Side-chain substitutions in a minibinder against a phage integrase

The target surface covered by the binder is mostly helical, a patch of aliphatic and aromatic side chains bordered by polar groups, several of them basic. It belongs to a phage integrase from Enterobacterales, and the sequence used may be one domain of that protein. The binder has 70 residues in three helices.

Target: MKDNHSSDEHQQKVDVWEQMLSNYFYNKVLRPDTEKTYRKMVRLFLRYCGVCENALPLPDEVTHEHVLRWRRNELNIQKVRERTWNTKTRHMQSLYNYWIKKGIVSLKENPFSETQIEPGEKQKKVYTQSQLRTIYRILEQFQQQENMLPPDQAHFQACAGLSHSILVCCAGNAEADGYSF

Starting binder: SEEEQIDRMARRFLRRSRELEKIALEVLEEGDLDDDDKEIIRDFLAAVRIARARKSSKAFRRILRELRDQ

Predicted structure:
């Protein structure tokens, strides 16, 4: 009897993706290094889904919104270069164009369509004041939980450097840190 | 140095990533955020989950540097 459906279901879904890739490779004449690249791109997408979406989609279940969230994660969180993202989405586009054309997936539109971006100069992230306050609420509560443990002067001082900046930003007042290295 | 402080904080975030995730989810579930603010929390949650999966504080160091530069 199997009561850990998440692990078994996960592998069953991975097996489907591997079968779909094998179908693509069988019908294309690709160099081995190119095949490895396609496998890597699918693996990266599935890792994102498993980690950040808490579920692996089957190929038919991939939506444009999945792809837009993956792109946001790649560019804004992982800071992947735009050229690198474009390579990833182009590989996935090629897979889905083929699978849709052959009727292997029941999607009408490629979920990766039009997801490339023009490479540009790297720009620093600018948060709005509301976004900063939101991030700082999380960090402030995290620091408060640290303070509920017996105090560690070195630990508190490392956090206080950033916590002081956070409190000044949110409250407009200097925070009394009480600790220093 | 400032980079040493960022490194220490990022390692603490990784070490206590489950607590950090719980706090972020609690803030997300409060009823006073607009959609743009909720999206920032979701980005932060993604960073926490990826950092934990990779056992790497790299994403946290980048976020801390971005906050410093505001």
């Amino acid at each position: 009897m199997k009561d850990n459906h998440s692990s078994d279901e996960h592998q069953q879904k991975v097996d489907v993706w591997e079968q779909m890739l094998s179908n693509y490779f069988y019908n294309k004449v690709l160099r081995p290094d190119t095949e490895k690249t396609y496998r890597k791109m699918v693996r990266l997408f599935l890792r994102y889904c498993g980690v950040c979406e808490n579920a692996l989609p089957l190929p038919d279940e991939v939506t444009h919104e999945h792809v837009l969230r993956w792109r946001r994660n790649e560019l804004n969180i992982q800071k992947v270069r735009e050229r690198t993202w474009n390579t990833k989405t182009r590989h996935m586009q090629s897979l889905y164009n083929y699978w849709i054309k052959k009727g292997i997936v029941s999607l009408k539109e490629n979920p990766f369509s039009e997801t490339q971006i023009e490479p540009g100069e790297k720009q620093k992230k600018v948060y709005t004041q509301s976004q900063l306050r939101t991030i700082y609420r999380i960090l402030e509560q995290f620091q408060q939980q640290e303070n509920m443990l017996p105090p560690d002067q070195a630990h508190f001082q490392a956090c206080a450097g950033l916590s002081h900046s956070i409190l000044v930003c949110c409250a407009g007042n200097a925070e009394a840190d009480g600790y220093s290295f | 140095s400032e980079e040493e402080q960022i490194d220490r904080m990022a390692r603490r975030f990784l070490r206590r990533s489950r607590e950090l995730e719980k706090i972020a989810l609690e803030v997300l579930e409060e009823g006073d955020l607009d959609d743009d603010d909720k999206e920032i929390i979701r980005d932060f949650l993604a960073a926490v989950r990826i950092a934990r999966a990779r056992k790497s504080s790299k994403a946290f160091r980048r976020i801390l540097r971005e906050l410093r530069d505001q």

In the starting complex, binder helix 1 lies along target Ile138 and Phe142. Helix 2 runs from target Thr134 and Ile135 past Arg72 to Val51 and Cys52, while helix 3 meets target Lys79 and Tyr127. All structures and binding outcomes here are computational predictions, not measurements. Each mutant is compared with the template, the best design up to that point, and substitutions are always in the binder.

1. Ile50 to Met and Ala53 to Glu, both in helix 2, are together expected to enhance affinity. Ile50 touches target Cys52 and Gln78, whereas Met50 lies against Val51 and Cys52, and Glu53 keeps the alanine's contact with Val51. Binder Leu67 also reaches target Ile166. A flexible, unbranched methionine may fit this patch better, though the two effects cannot be separated. The mutant becomes the template.

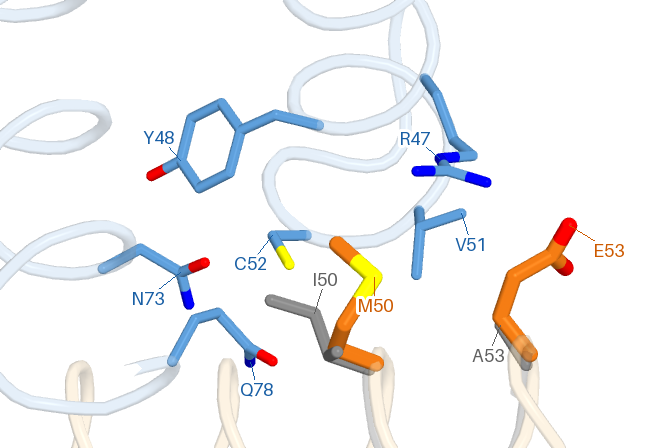
Ile50 to Met and Ala53 to Glu near target Arg47, Val51, Cys52 and Gln78, with old side chains gray, new ones orange and target residues blue. Here and below, any dashes link polar atoms that lie close in one sampled model; the discussion ignores those that don't recur across predictions.

2. Arg62 to Asn, in helix 3, is predicted to improve binding. Both side chains rest against target Lys79, but the hydrogen bond to the target backbone moves from Gln78 to Ile77. Asparagine can donate such a bond without placing a positive charge beside the lysine, which may explain the gain. Elsewhere, binder Met9 and Met50 pick up target Phe156 and Tyr48, while other contacts lapse, including a salt bridge from binder Arg12 to target Glu146. Asn62 is carried forward.

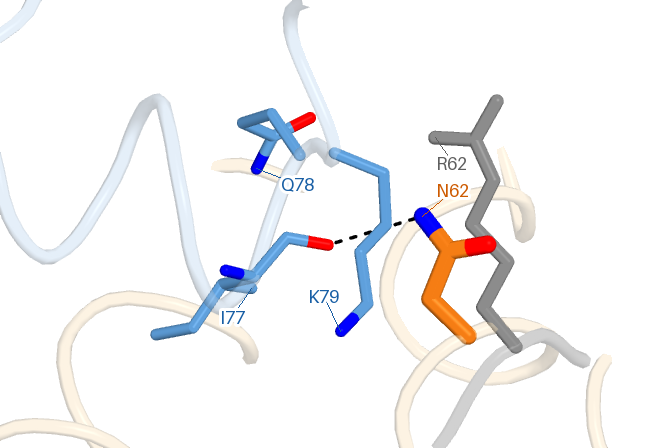
Arg62 to Asn beside target Ile77, Gln78 and Lys79.

3. With Gln5 to Phe in helix 1 and Leu64 to Phe in helix 3, the binder is less likely to bind, by the model. Neither original residue holds a steady contact with the target. Phe5 finds target His155, Phe64 finds no partner, and binder Ala24 loses target Ile138. The added bulk may disturb how the helices sit, but the contacts do not identify the responsible ring. The template stands.

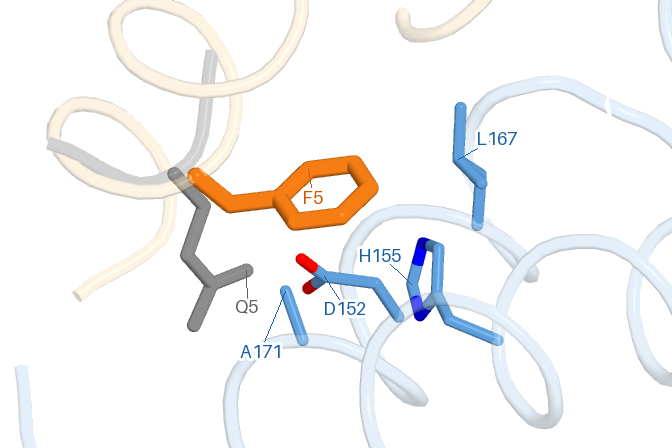
Gln5 to Phe near target Asp152, His155, Leu167 and Ala171, with the old binder laid onto the new pose.

4. Gln5 to Phe, now paired with Asp32 to Tyr in the loop after helix 1, is expected to hurt binding. Phe5 settles against target His155, Phe156 and Cys159. However, Tyr32 has no lasting contact in place of the aspartate's salt bridge to target Arg137, and binder Asp43 packs less against target Arg72. The lost charge pair plausibly outweighs any new packing, and neither substitution is kept.

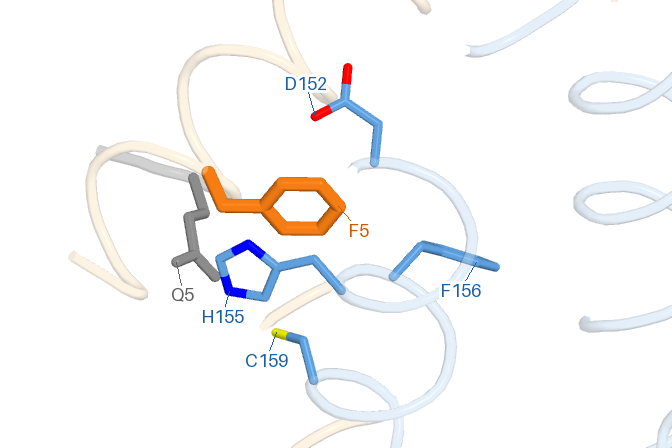
Gln5 to Phe among target Asp152, His155, Phe156 and Cys159, with the old binder superposed on the new pose.

5. Arg12 to Phe in helix 1 and Gln70 to Asp at the C-terminus are predicted to be strongly deleterious. Phe12 retains target Phe142 and adds Phe156. Asp70 forms a salt bridge with target Lys125 but gives up the glutamine's hydrogen bonds to the backbone of Lys125 and Tyr127. Binder Asp37 and Glu66 also lose hydrogen bonds, to target Ser130 and Tyr127. Unlike an amide, a carboxylate cannot donate hydrogen bonds, so an unravelled polar network is a possible cause. The mutant is dropped.

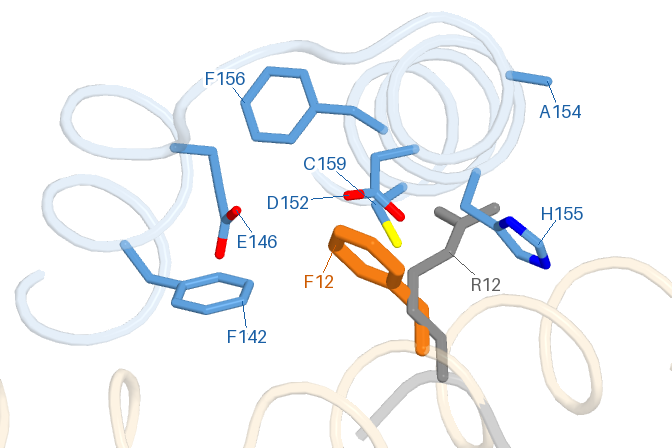
Arg12 to Phe near target Phe142, Glu146, His155 and Phe156.

6. Returning Met50 to Ile while changing Glu66 to Gln, in helix 3, is expected to reduce affinity sharply. The binder shifts on the target, and Ile50 holds neither of the methionine's partners, target Tyr48 and Cys52. Gln66 bonds to the backbone of target Lys125 and Tyr127 but, being neutral, cannot keep the salt bridge to Lys79. Either loss could loosen the pose, and the template is retained.

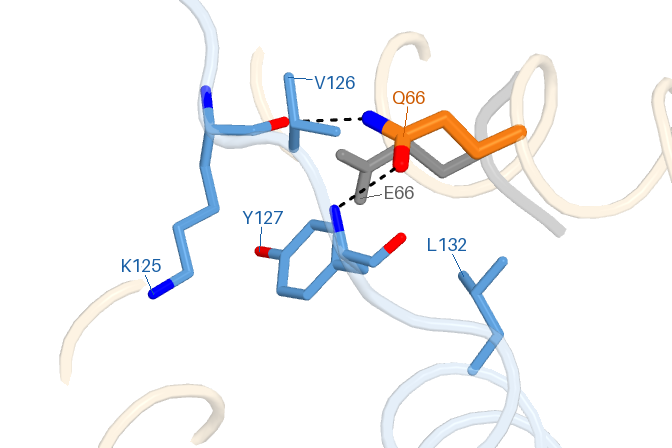
Glu66 to Gln beside target Lys125, Tyr127 and Leu132, with the old binder laid onto the new pose.

7. Gln5 to Ala alone is predicted to impair binding. This helix 1 glutamine has no steady partner, and the alanine touches target Ala171. The contacts offer no explanation for the decline, and Gln5 stays.

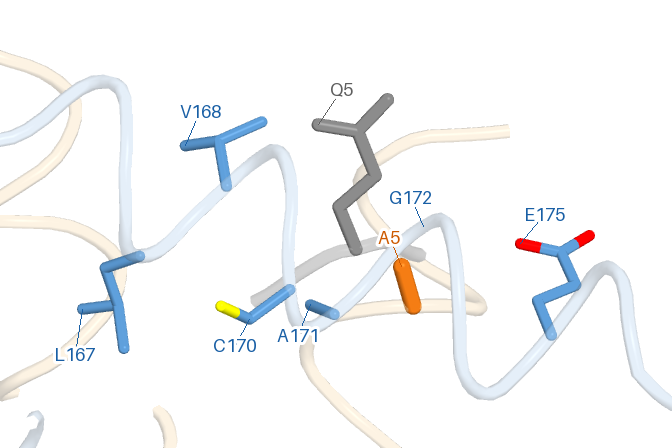
Gln5 to Ala near target Leu167, Cys170 and Ala171.

8. Glu4 to Ala, near the start of helix 1, is predicted to be neutral. Neither residue engages the target. Packing of binder Met9 on target Phe156 and of binder Asp43 on target Arg72 lapses without apparent cost. The template is unchanged.

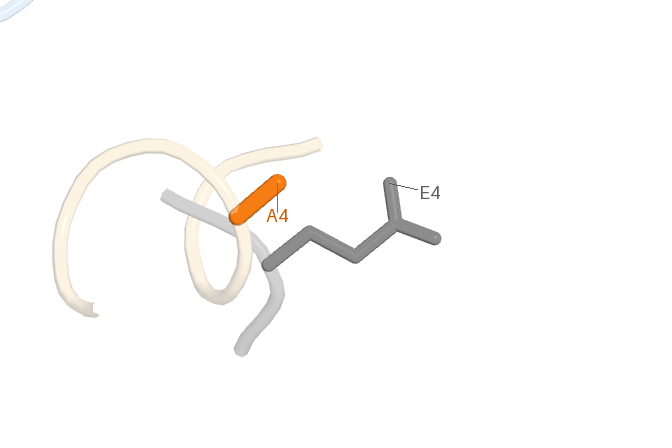
Glu4 to Ala, with no target residue close enough to be drawn.

9. Glu19 to Leu in helix 1, together with Glu66 to Asp, is expected to enhance affinity greatly. Where Glu19 only grazes target Gln145, Leu19 lies against both Gln145 and Phe142, extending the nonpolar cover over that ring. The shorter Asp66 gives up a hydrogen bond to target Tyr127 but preserves the salt bridge with Lys79. Binder Arg12 regains its salt bridge to target Glu146, and binder Ile63 meets target Ile77. Better burial of Phe142 is an attractive explanation, although neither substitution is tested alone. Both enter the template.

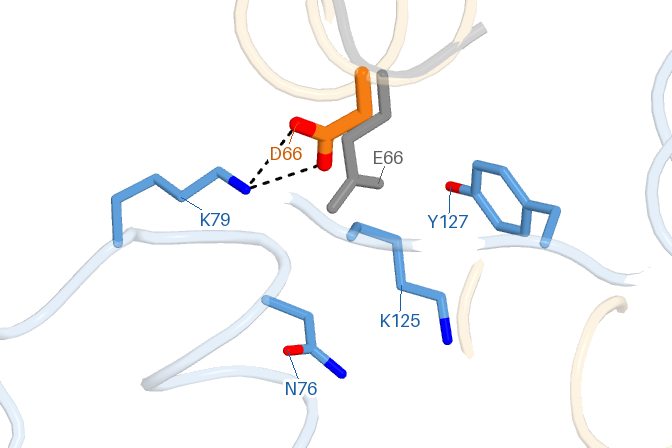
Glu66 to Asp among target Asn76, Lys79, Lys125 and Tyr127.

10. Ile40 to Phe and Ala47 to Glu, both in helix 2, make the binder much less likely to bind, by the model. Phe40 keeps target Tyr127, Gln131 and Ile135 and adds Thr134, yet binder Ala24 and Ile41 both lose target Ile138. Glu47 stays against target Ile77, putting a charge on a nonpolar side chain. The ring may wedge the surfaces apart, or the carboxylate may be costly to bury. The pair is discarded.

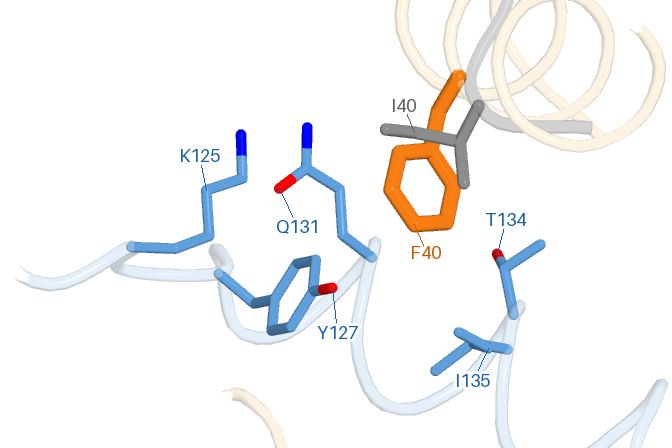
Ile40 to Phe against target Tyr127, Gln131, Thr134 and Ile135.

11. Ala59 to Pro and Leu67 to Val, both in helix 3, are expected to leave affinity about the same. Pro59 rests on target Ile77, which the alanine only brushes. Val67 keeps the leucine's partners, target Tyr127 and Ile135, and adds Leu132 and Tyr136, while binder Met50 loses target Val51. Either aliphatic residue seems acceptable at position 67, and the template stays.

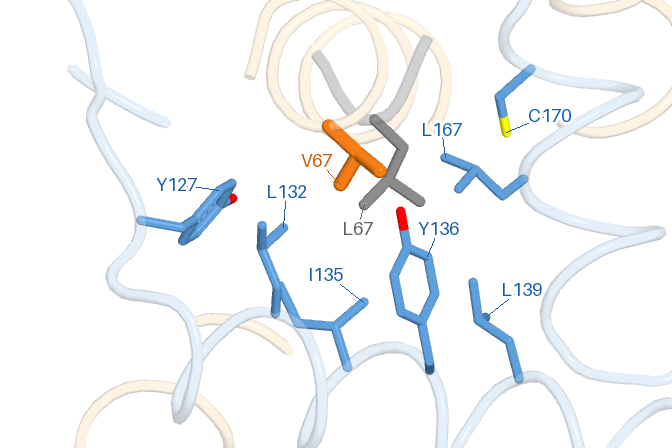
Leu67 to Val near target Tyr127, Leu132, Ile135 and Tyr136.

12. Ile40 to Asn, combined with Asn62 to His, is predicted to impair binding severely. Asn40 hydrogen-bonds to target Ser130 and Thr134 but abandons Tyr127 and Ile135. His62 remains against target Lys79 without the bond to the Ile77 backbone. Alongside mutant 10, this suggests that position 40 needs a medium-sized nonpolar side chain, although each mutant carries a second change. Neither substitution is adopted.

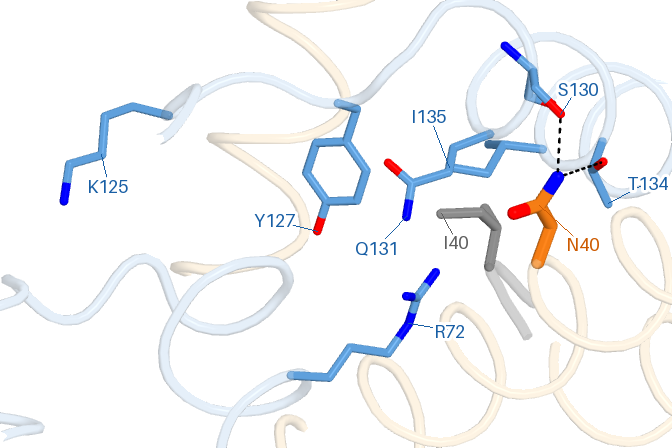
Ile40 to Asn near target Tyr127, Ser130, Thr134 and Ile135.

13. Asp32 to Phe with Asp66 to Lys is expected to hurt binding badly. The model cannot place this mutant with confidence, so its contacts are unknown. In the template, the two aspartates pair with target Arg137 and Lys79. Removing both charges, and setting a lysine near target Lys79 and Lys125, probably turns attraction into repulsion. The template keeps both aspartates.

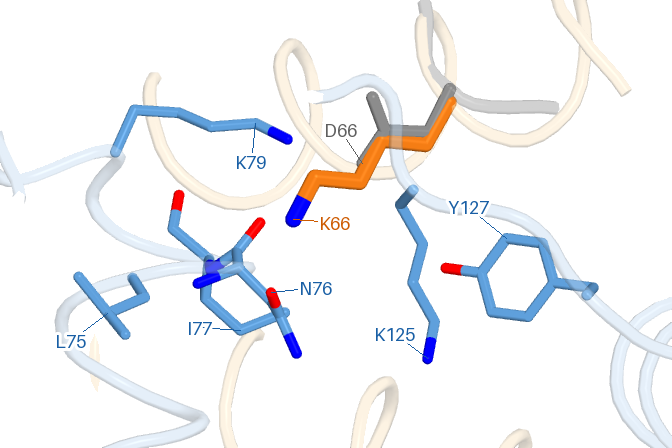
Asp66 to Lys near target Lys79, Lys125 and Tyr127, with the mutant laid onto the earlier design's pose.

14. Gln5 to Ala, made on the present template, is predicted to be neutral. The alanine now touches target His155, where the glutamine has no steady contact, and binder Ile40 adds target Thr134. Both partner and outcome differ from mutant 7, suggesting that this end of helix 1 has no fixed seat. The substitution is not kept.

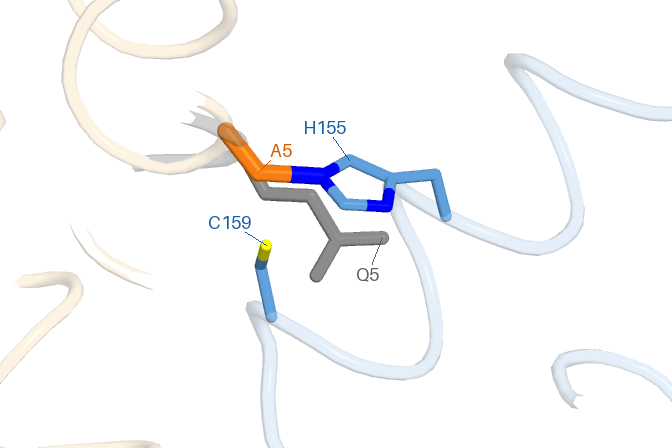
Gln5 to Ala near target His155 and Cys159, with the old binder superposed on the new pose.

15. Arg16 to His and Leu20 to Tyr, a turn apart in helix 1, are expected to reduce affinity. Both positions still contact target Phe142, but His16 trades the arginine's salt bridge to Glu146 for packing against Leu149. Binder Ala24 loses target Ile138, and binder Gln70 loses its bond to the backbone of target Lys125. The missing charge or the bulkier tyrosine could be responsible, and the template stands.

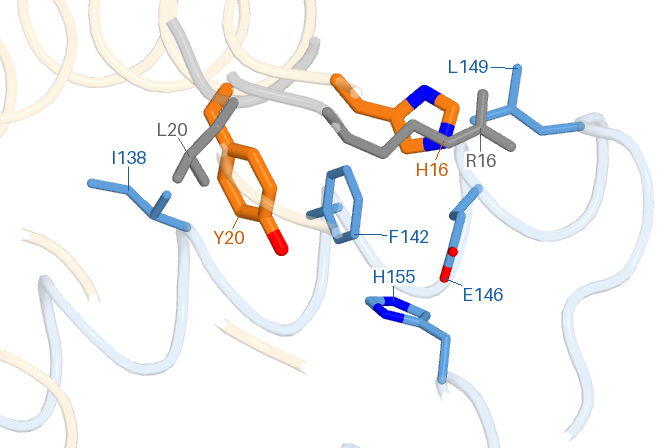
Arg16 to His and Leu20 to Tyr near target Ile138, Phe142, Glu146 and Leu149.

16. Glu4 to Ala, repeated on the present template, is expected neither to help nor to hurt. As in mutant 8, position 4 stays clear of the target with either side chain. Glu4 remains.

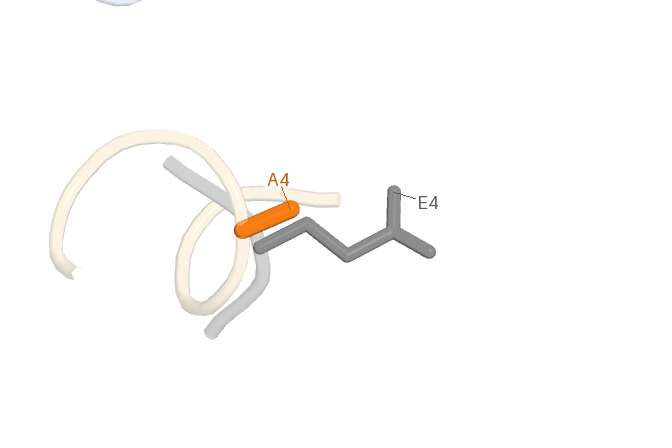
Glu4 to Ala, with no target residue within drawing distance.

17. With Ala24 to Ile in helix 1 and Arg68 to Ala in helix 3, the binder is about as likely to bind as before, by the model. Ile24 meets target Ile138 just as the alanine does, and position 68 has no steady partner in either form. Binder Asp69 gains a salt bridge to target Lys124, while binder Asp37 loses its packing on target Ser130. These small exchanges may cancel, and the template is unchanged.

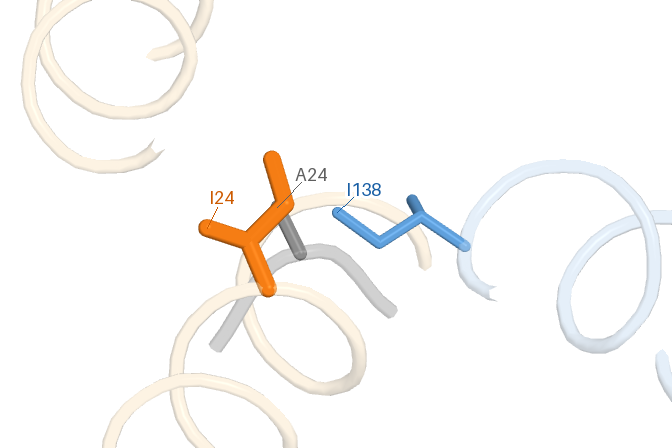
Ala24 to Ile beside target Ile138.

The best design overall is mutant 9, which carries Leu19, Met50, Glu53, Asn62 and Asp66. It is predicted to bind far better than the starting design, with a confidently modelled interface.

Final binder: SEEEQIDRMARRFLRRSRLLEKIALEVLEEGDLDDDDKEIIRDFLAAVRMARERKSSKAFRNILRDLRDQ

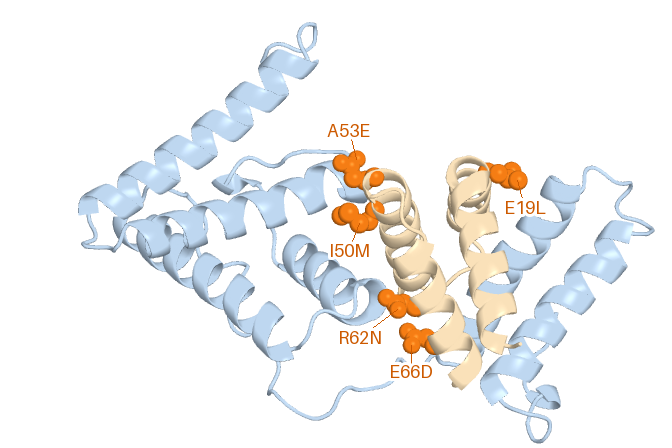
The final complex, with the target pale blue, the binder pale orange and side chains that differ from the start as orange spheres.

The predictions favor a nonpolar center. Binder Phe13, Leu19, Leu20 and Ile23 surround target Phe142, while binder Ile23, Val27, Ile41 and Phe44 cover target Ile138, although several of these positions are untested. Against target Tyr127 and Ile135, the preferred binder residues are isoleucine at 40 and leucine or valine at 67. Binder Met50 suits the patch formed by target Tyr48, Val51 and Cys52.

At the rim, the predictions favor complementary charges: acids at binder positions 32, 53 and 66 facing target Arg137, Arg47 and Lys79, and arginines at 12 and 16 facing target Glu146. Neutral amides at binder positions 62 and 70 bond to exposed target backbone, whereas positions 4 and 5 offer no predicted gain. Most substitutions come in pairs, so individual assignments remain inferences. On that footing, the model argues against removing the acid at 32 or 66, placing positive charge beside target Lys79, making position 40 aromatic or polar, and giving up established salt bridges or backbone hydrogen bonds for extra aromatic contact.